Substitutions in a minibinder against a Clostridiaceae ferredoxin

Target, ferredoxin from Clostridiaceae: MKLSIEIANMKTNKDINNVKYAITVKEGILACEVKEKRVVSIVFDNYSLTKDDIIDAIEENGYIVTNVL

Starting minibinder: SVMAQYLSYLEVIEEQGADFKSFAENGEFDKMDLYYNNFGGFFKRVVKRMKDPKLLALLKAAYDEVADAAKAALDAHNN

The predicted pose of the binder on its target:
């Protein structure tokens, strides 16, 4: 399953690395790519994870999801 | 800190408001509708995470002002 999201406060390379790490440590993540400064595309196994699980992980690390594209 | 969290949420609300104005000015009402629905989801997550009730009330007031203006513009276009 694919999720593309916009993250308001992901501004620096450090933020990008923090967000990618918060996502990729979860079991069931197949791919994670930052396409633009604020957009992350995620491919994941929907049997193991939900979209809400991924969004919650990002926001637990202090990042704000604004849009699901 | 809770104050930093509040200011970050407020900045997002204000940025979405500016985006709504731009969408309406440019005639991008399909995009405006998509972003309006996402804005509701965003605020549900704010309610879940902002534990200070006074700061949440301030965020709710800011959210309502922006959301009500966006909804009014969408309704005017669709009617």
């Amino acid at each position: 399953m694919k999720l593309s999201i916009e993250i308001a406060n992901m501004k620096t390379n450090k933020d990008i690395n923090n967000v990618k790490y918060a996502i990729t440590v979860k079991e069931g993540i197949l791919a994670c790519e930052v396409k633009e400064k604020r957009v992350v595309s995620i491919v994941f196994d929907n049997y193991s994870l939900t979209k809400d699980d991924i969004i919650d992980a990002i926001e637990e690390n202090g990042y704000i999801v604004t849009n699901v594209l | 800190s809770v104050m930093a969290q509040y200011l970050s949420y407020l900045e997002v609300i204000e940025e979405q408001g500016a985006d709504f104005k731009s969408f309406a000015e440019n005639g991008e009402f399909d995009k405006m509708d998509l972003y309006y629905n996402n804005f509701g989801g965003f605020f549900k997550r704010v309610v879940k995470r902002m534990k200070d009730p006074k700061l949440l009330a301030l965020l709710k007031a800011a959210y309502d002002e922006v959301a009500d203006a966006a909804k009014a513009a969408l309704d005017a276009h669709n009617n």

All structures and binding outcomes here are computed predictions, not measurements.

1. What's the verdict on V12A+D19L? Favourable: predicted binding improves, and this variant becomes the running best. In the binder's first helix, Val12 rests against target Ile64 and Thr66, whereas Ala12 only grazes them and Ala8. Binder Gln16 gains a hydrogen bond to target Asn67, and binder Phe42 now reaches Thr66, so the smaller residue may let its neighbours settle closer. Position 19 makes no lasting target contact either way, though its contribution cannot be excluded.

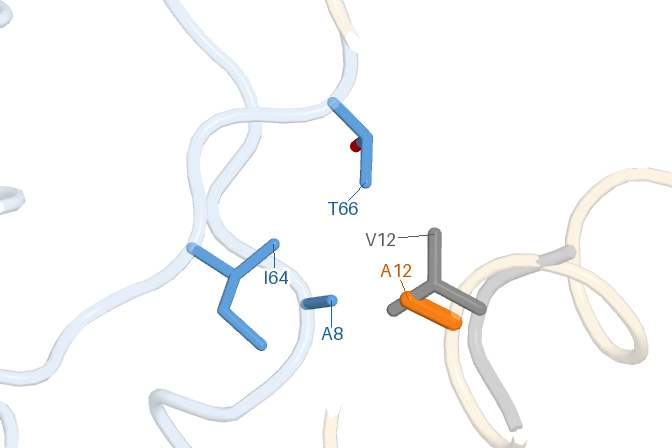
V12A beside target Ala8, Ile64 and Thr66, with the old side chain gray, the new one orange and target residues blue. Each close-up shows one of several predicted models, with close polar atoms joined by dashes; a bond that most other predictions lack is treated as absent in the text.

2. Hypothetically, would F42Q+R49H leave this binder weaker or stronger against the target? Much weaker, by prediction, with no reliable placement on the target. In the binder's second helix, Phe42 covers target Ile64 and Thr66, while Arg49 forms salt bridges with target Asp56 and Glu59. Polar glutamine is a poor cover for isoleucine, and histidine is shorter than arginine and mostly uncharged, so either substitution could be responsible.

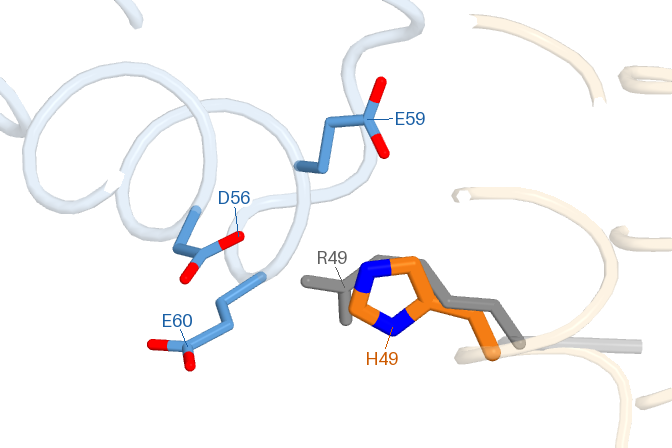
R49H near target Asp56, Glu59 and Glu60.

3. How does predicted affinity change with Y9L+E15D? It falls. Binder Leu9 still lies against target Ile64, as Tyr9 does, but Asp15 loses the salt bridge that Glu15 makes with target Arg38, probably because it is one carbon shorter. On the second helix, Arg45 also loses contact with target Val65, and Lys48 loses its salt bridge to target Asp56.

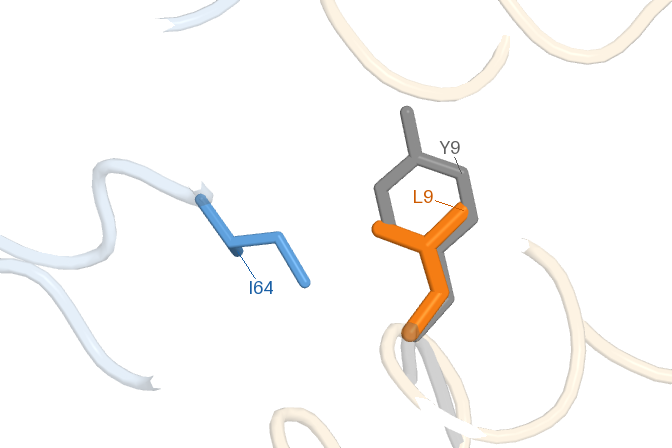
Y9L next to target Ile64.

4. Does Y9R+R45K gain or lose affinity relative to the running best? It is predicted to lose a great deal, and no dependable complex emerges. Binder Arg45 touches target Ile55, Glu59 and Val65, pairing with the Glu59 charge and hydrogen-bonding to the Val65 backbone. Lysine keeps the charge but lacks the broad guanidinium group that can serve several partners. Arg9, meanwhile, brings a charge to where Tyr9 meets hydrophobic target Ile64.

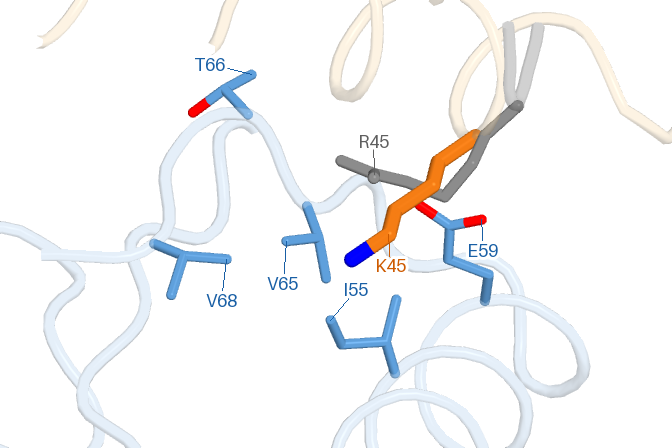
R45K laid onto the earlier design's pose, near target Ile55, Glu59 and Val65.

5. Is N38V+F42L enhancing, neutral or detrimental? Strongly detrimental in the model, which cannot dock it with confidence. Binder Asn38 sits against target Asn67 and Val68 and hydrogen-bonds to the Val68 backbone, a bond that valine's side chain cannot make. Leu42 remains hydrophobic but offers target Ile64 and Thr66 less surface than phenylalanine does. Both changes plausibly hurt.

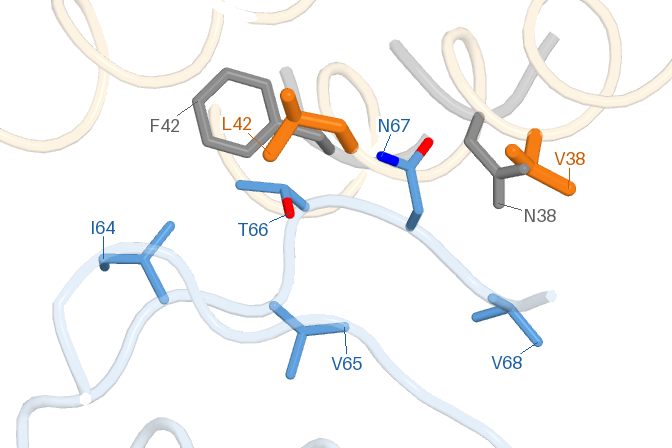
N38V+F42L along target residues Ile64 to Val68.

6. What outcome is expected for A12V+D33E? Binding is likely impaired relative to the running best. Binder Val12 again presses against target Ile64 and Thr66, and binder Phe42 loses its Thr66 contact. Position 33 stays out of the interface. This mirrors the first variant and suggests that a small residue at 12 leaves room for Phe42.

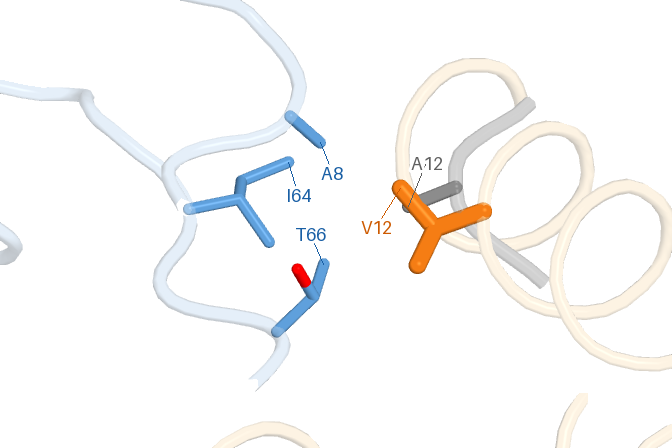
A12V beside target Ala8, Ile64 and Thr66.

7. How does A12M+Q16Y fare? Very unfavourably: predicted binding is far weaker, and the binder's position is uncertain. Binder Gln16 lies against target Thr66 and hydrogen-bonds to Asn67, an arrangement that a bulky tyrosine may not reproduce. Methionine at 12 could also crowd the space that alanine leaves beside target Ile64 and Thr66.

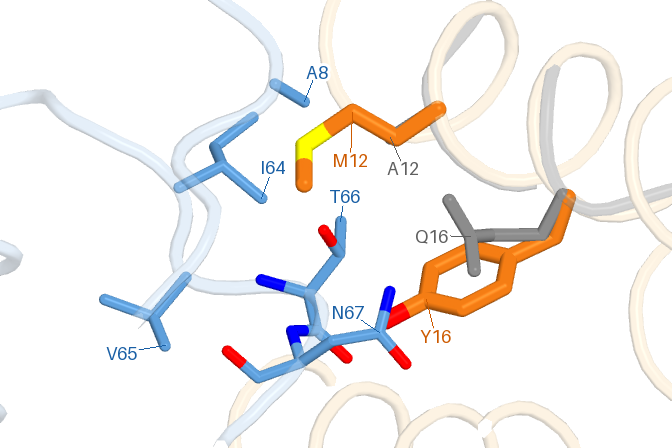
A12M+Q16Y laid onto the earlier design's pose, near target Ala8, Ile64, Thr66 and Asn67.

8. Would E15R+Y35W bind better or worse? Far worse, the model predicts. Binder Arg15 finds a hydrogen bond to the backbone of target Ala8, but it replaces Glu15's salt bridge to target Arg38 with a positive charge close to both Arg38 and Lys11. On the second helix, Trp35 keeps Tyr35's contacts with target Glu6 and Asn67 but loses the hydrogen bond to Glu6 and the contact with Leu69. Repulsion and lost contacts may both contribute.

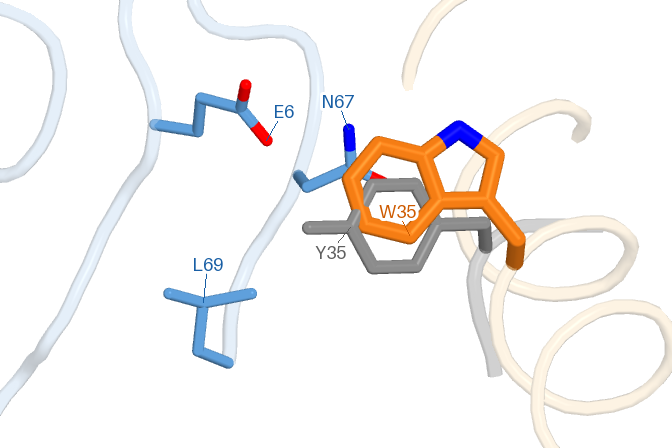
Y35W near target Glu6, Asn67 and Leu69.

9. What happens to predicted affinity with E11Y+N38L? It falls sharply, leaving no trustworthy binding arrangement. Replacing binder Glu11 removes the charge that pairs with target Lys11. Leu38 is close to asparagine in size but has no amide to hydrogen-bond with the backbone of target Val68, which suggests that shape alone may not suffice here.

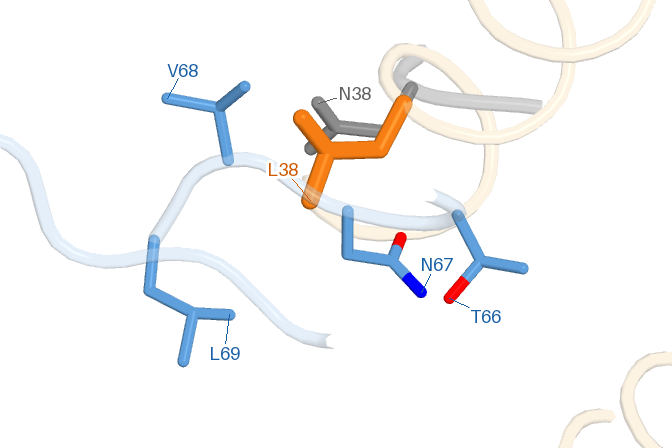
N38L laid onto the earlier design's pose, along target Thr66 to Leu69.

10. Does S8G+F43W gain or lose affinity? Neither, to judge by the prediction, and the running best stays as it is. Binder Ser8 and Gly8 both merely brush target Ile64, and position 43 has no regular target contact with either ring. The interface appears to depend little on the two side chains removed.

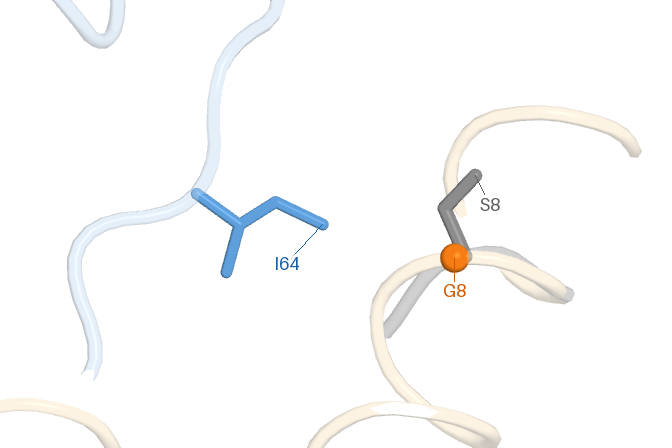
S8G next to target Ile64.

11. How should E15L+N38R+K48Y be classified? As strongly detrimental to predicted binding, with no convincing complex. The variant removes the binder side chains behind three polar links: Glu15 to target Arg38, Asn38 to the target Val68 backbone, and Lys48 to target Asp56. Leucine and tyrosine cannot supply the charges, and arginine is probably too long for asparagine's role.

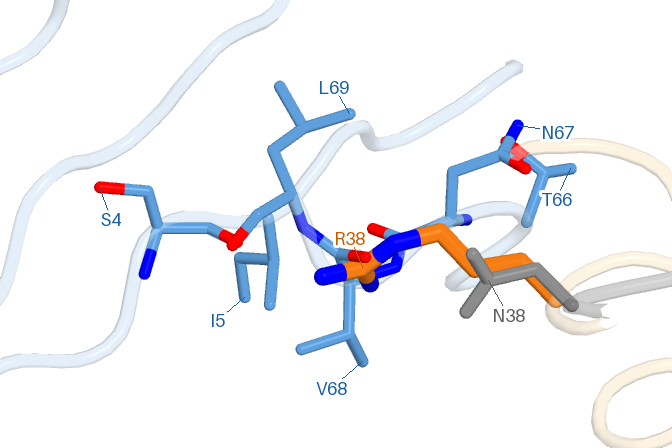
N38R laid onto the earlier design's pose, near target Ser4, Ile5 and Thr66 to Leu69.

12. What is the expected outcome of S8E+G41D? Binding is likely improved, and this variant becomes the running best. Where binder Ser8 only skims target Ile64, the longer Glu8 hydrogen-bonds to Asn9 in a target loop. Binder Asn38 also gains a hydrogen bond to target Asn67. Asp41 forms no persistent target contact, but replacing flexible glycine may steady the second helix, so the credit cannot be assigned to one substitution.

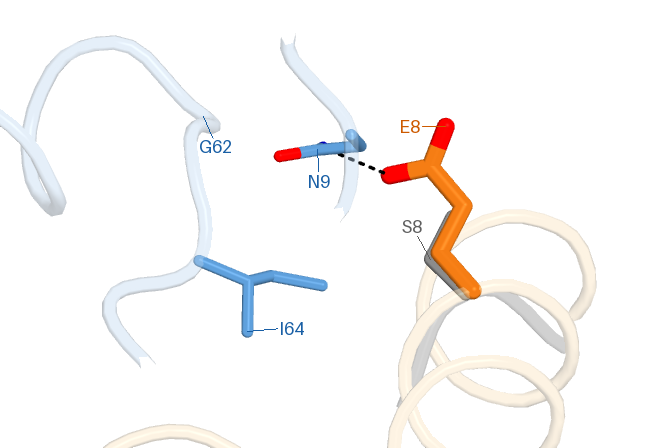
S8E near target Asn9, Gly62 and Ile64.

13. What's the verdict on E8Y+N38Y? Very unfavourable: predicted binding is much weaker, without a credible docked position. The variant gives up the binder glutamate that bonds to target Asn9 and the asparagine that bonds to target Asn67 and the Val68 backbone. Every replacement of Asn38 has accompanied a large drop, which points to a need for its compact amide, although none is tested alone.

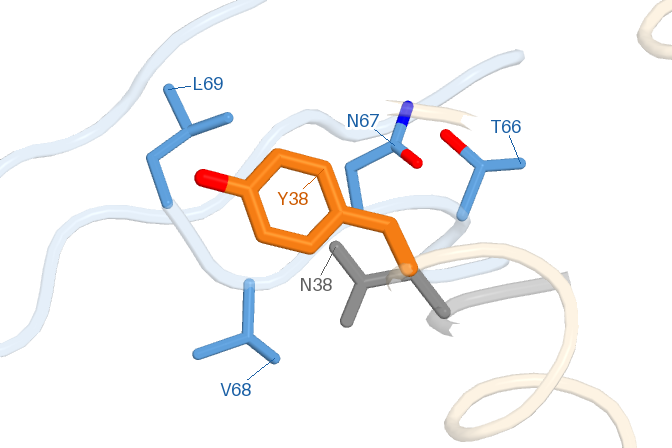
N38Y along target Thr66 to Leu69.

14. Would F20M+F43W+P53A loosen or tighten the binder's hold on the target? The variant is predicted to hold more tightly, and it becomes the running best. The three positions lie on the binder's first, second and third helices, and none has a steady target contact before or after. Binder Arg45 even loses its contact with target Ile55, so the contacts do not explain the gain. An effect on the binder's own fold is possible. F43W also appears in the neutral tenth variant.

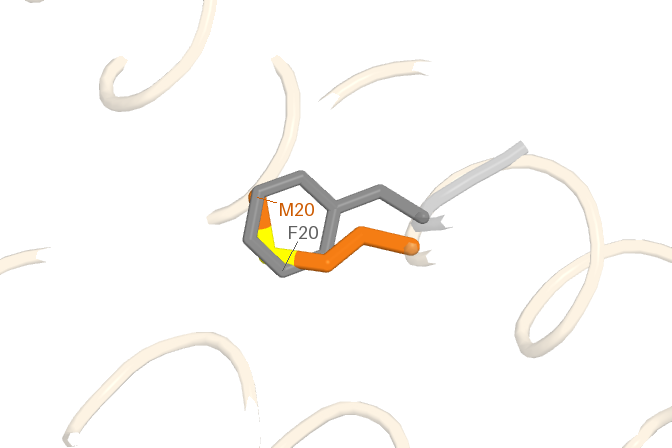
F20M, with no target residue close enough to be drawn.

15. How does predicted affinity respond to E11K+Y35K? It falls. At binder position 11, a salt bridge with target Lys11 gives way to two neighbouring positive charges. Binder Lys35 hydrogen-bonds to target Asn67 and the Thr66 backbone but abandons Tyr35's contacts with Glu6 and Leu69. Binder Glu8 loses its hydrogen bond to target Asn9, and Gln16 and Asn38 lose theirs to Asn67, so the new bonds seem a poor trade.

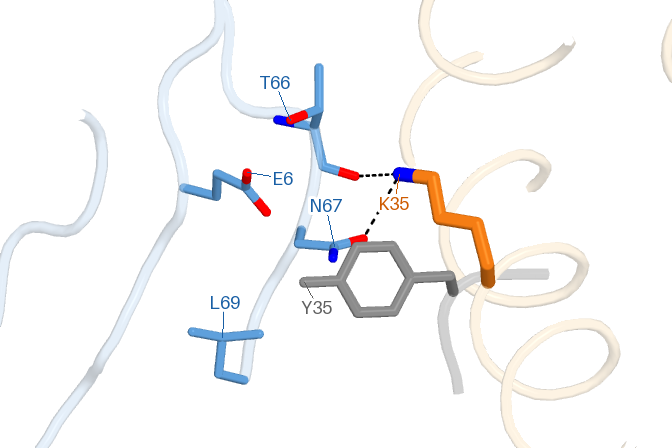
Y35K near target Glu6, Thr66, Asn67 and Leu69.

16. Does Q16F+Y35M gain or lose affinity? It is predicted to lose heavily, and its placement is unresolved. Phenylalanine cannot make binder Gln16's hydrogen bond to target Asn67. Methionine lacks both the hydroxyl with which binder Tyr35 bonds to target Glu6 and the ring that spreads across Asn67 and Leu69. Hydrophobic bulk seems no substitute for these polar contacts.

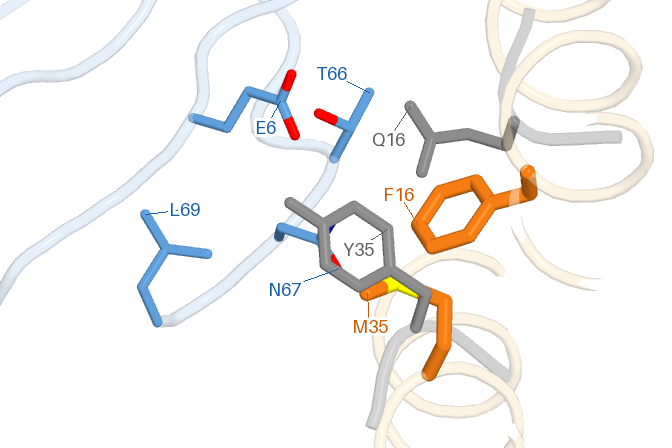
Q16F+Y35M near target Glu6, Thr66, Asn67 and Leu69.

The best design overall is variant 14, carrying S8E+V12A+D19L+F20M+G41D+F43W+P53A. It is predicted to bind far better than the start, with a confidently modelled interface.

Final minibinder: SVMAQYLEYLEAIEEQGALMKSFAENGEFDKMDLYYNNFGDFWKRVVKRMKDAKLLALLKAAYDEVADAAKAALDAHNN

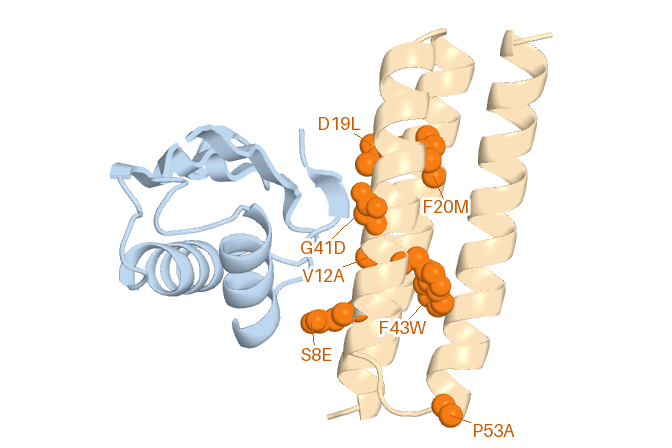
The final complex, with the target pale blue, the binder pale orange and the side chains that differ from the start as orange spheres.

Since substitutions always come in groups, preferences at single positions are inferences. The predictions favor a binder that covers target Ile64 and Thr66 with aromatic Tyr9 and Phe42, beside a small Ala12. Along the target strand from Thr66 to Val68, they favor amides: binder Gln16 and Asn38 bond to Asn67, and Asn38 also bonds to the Val68 backbone. Binder Tyr35 adds a ring against target Asn67 and Leu69 and a hydroxyl for Glu6.

The favored charges form two groups. Glutamates at binder positions 11 and 15 meet target Lys11 and Arg38, with binder Glu8 reaching target Asn9. Binder Arg45, Lys48 and Arg49 face the target helix bearing Asp56 and Glu59, and Arg45 also holds the Val65 backbone.

The predictions argue against positive charge at binder position 11 or 15, a shorter acid at 15, added bulk at 12, large rings at 16, and replacing Tyr35, Asn38, Phe42 or the two interface arginines. Positions outside the interface appear to be the most forgiving places to vary.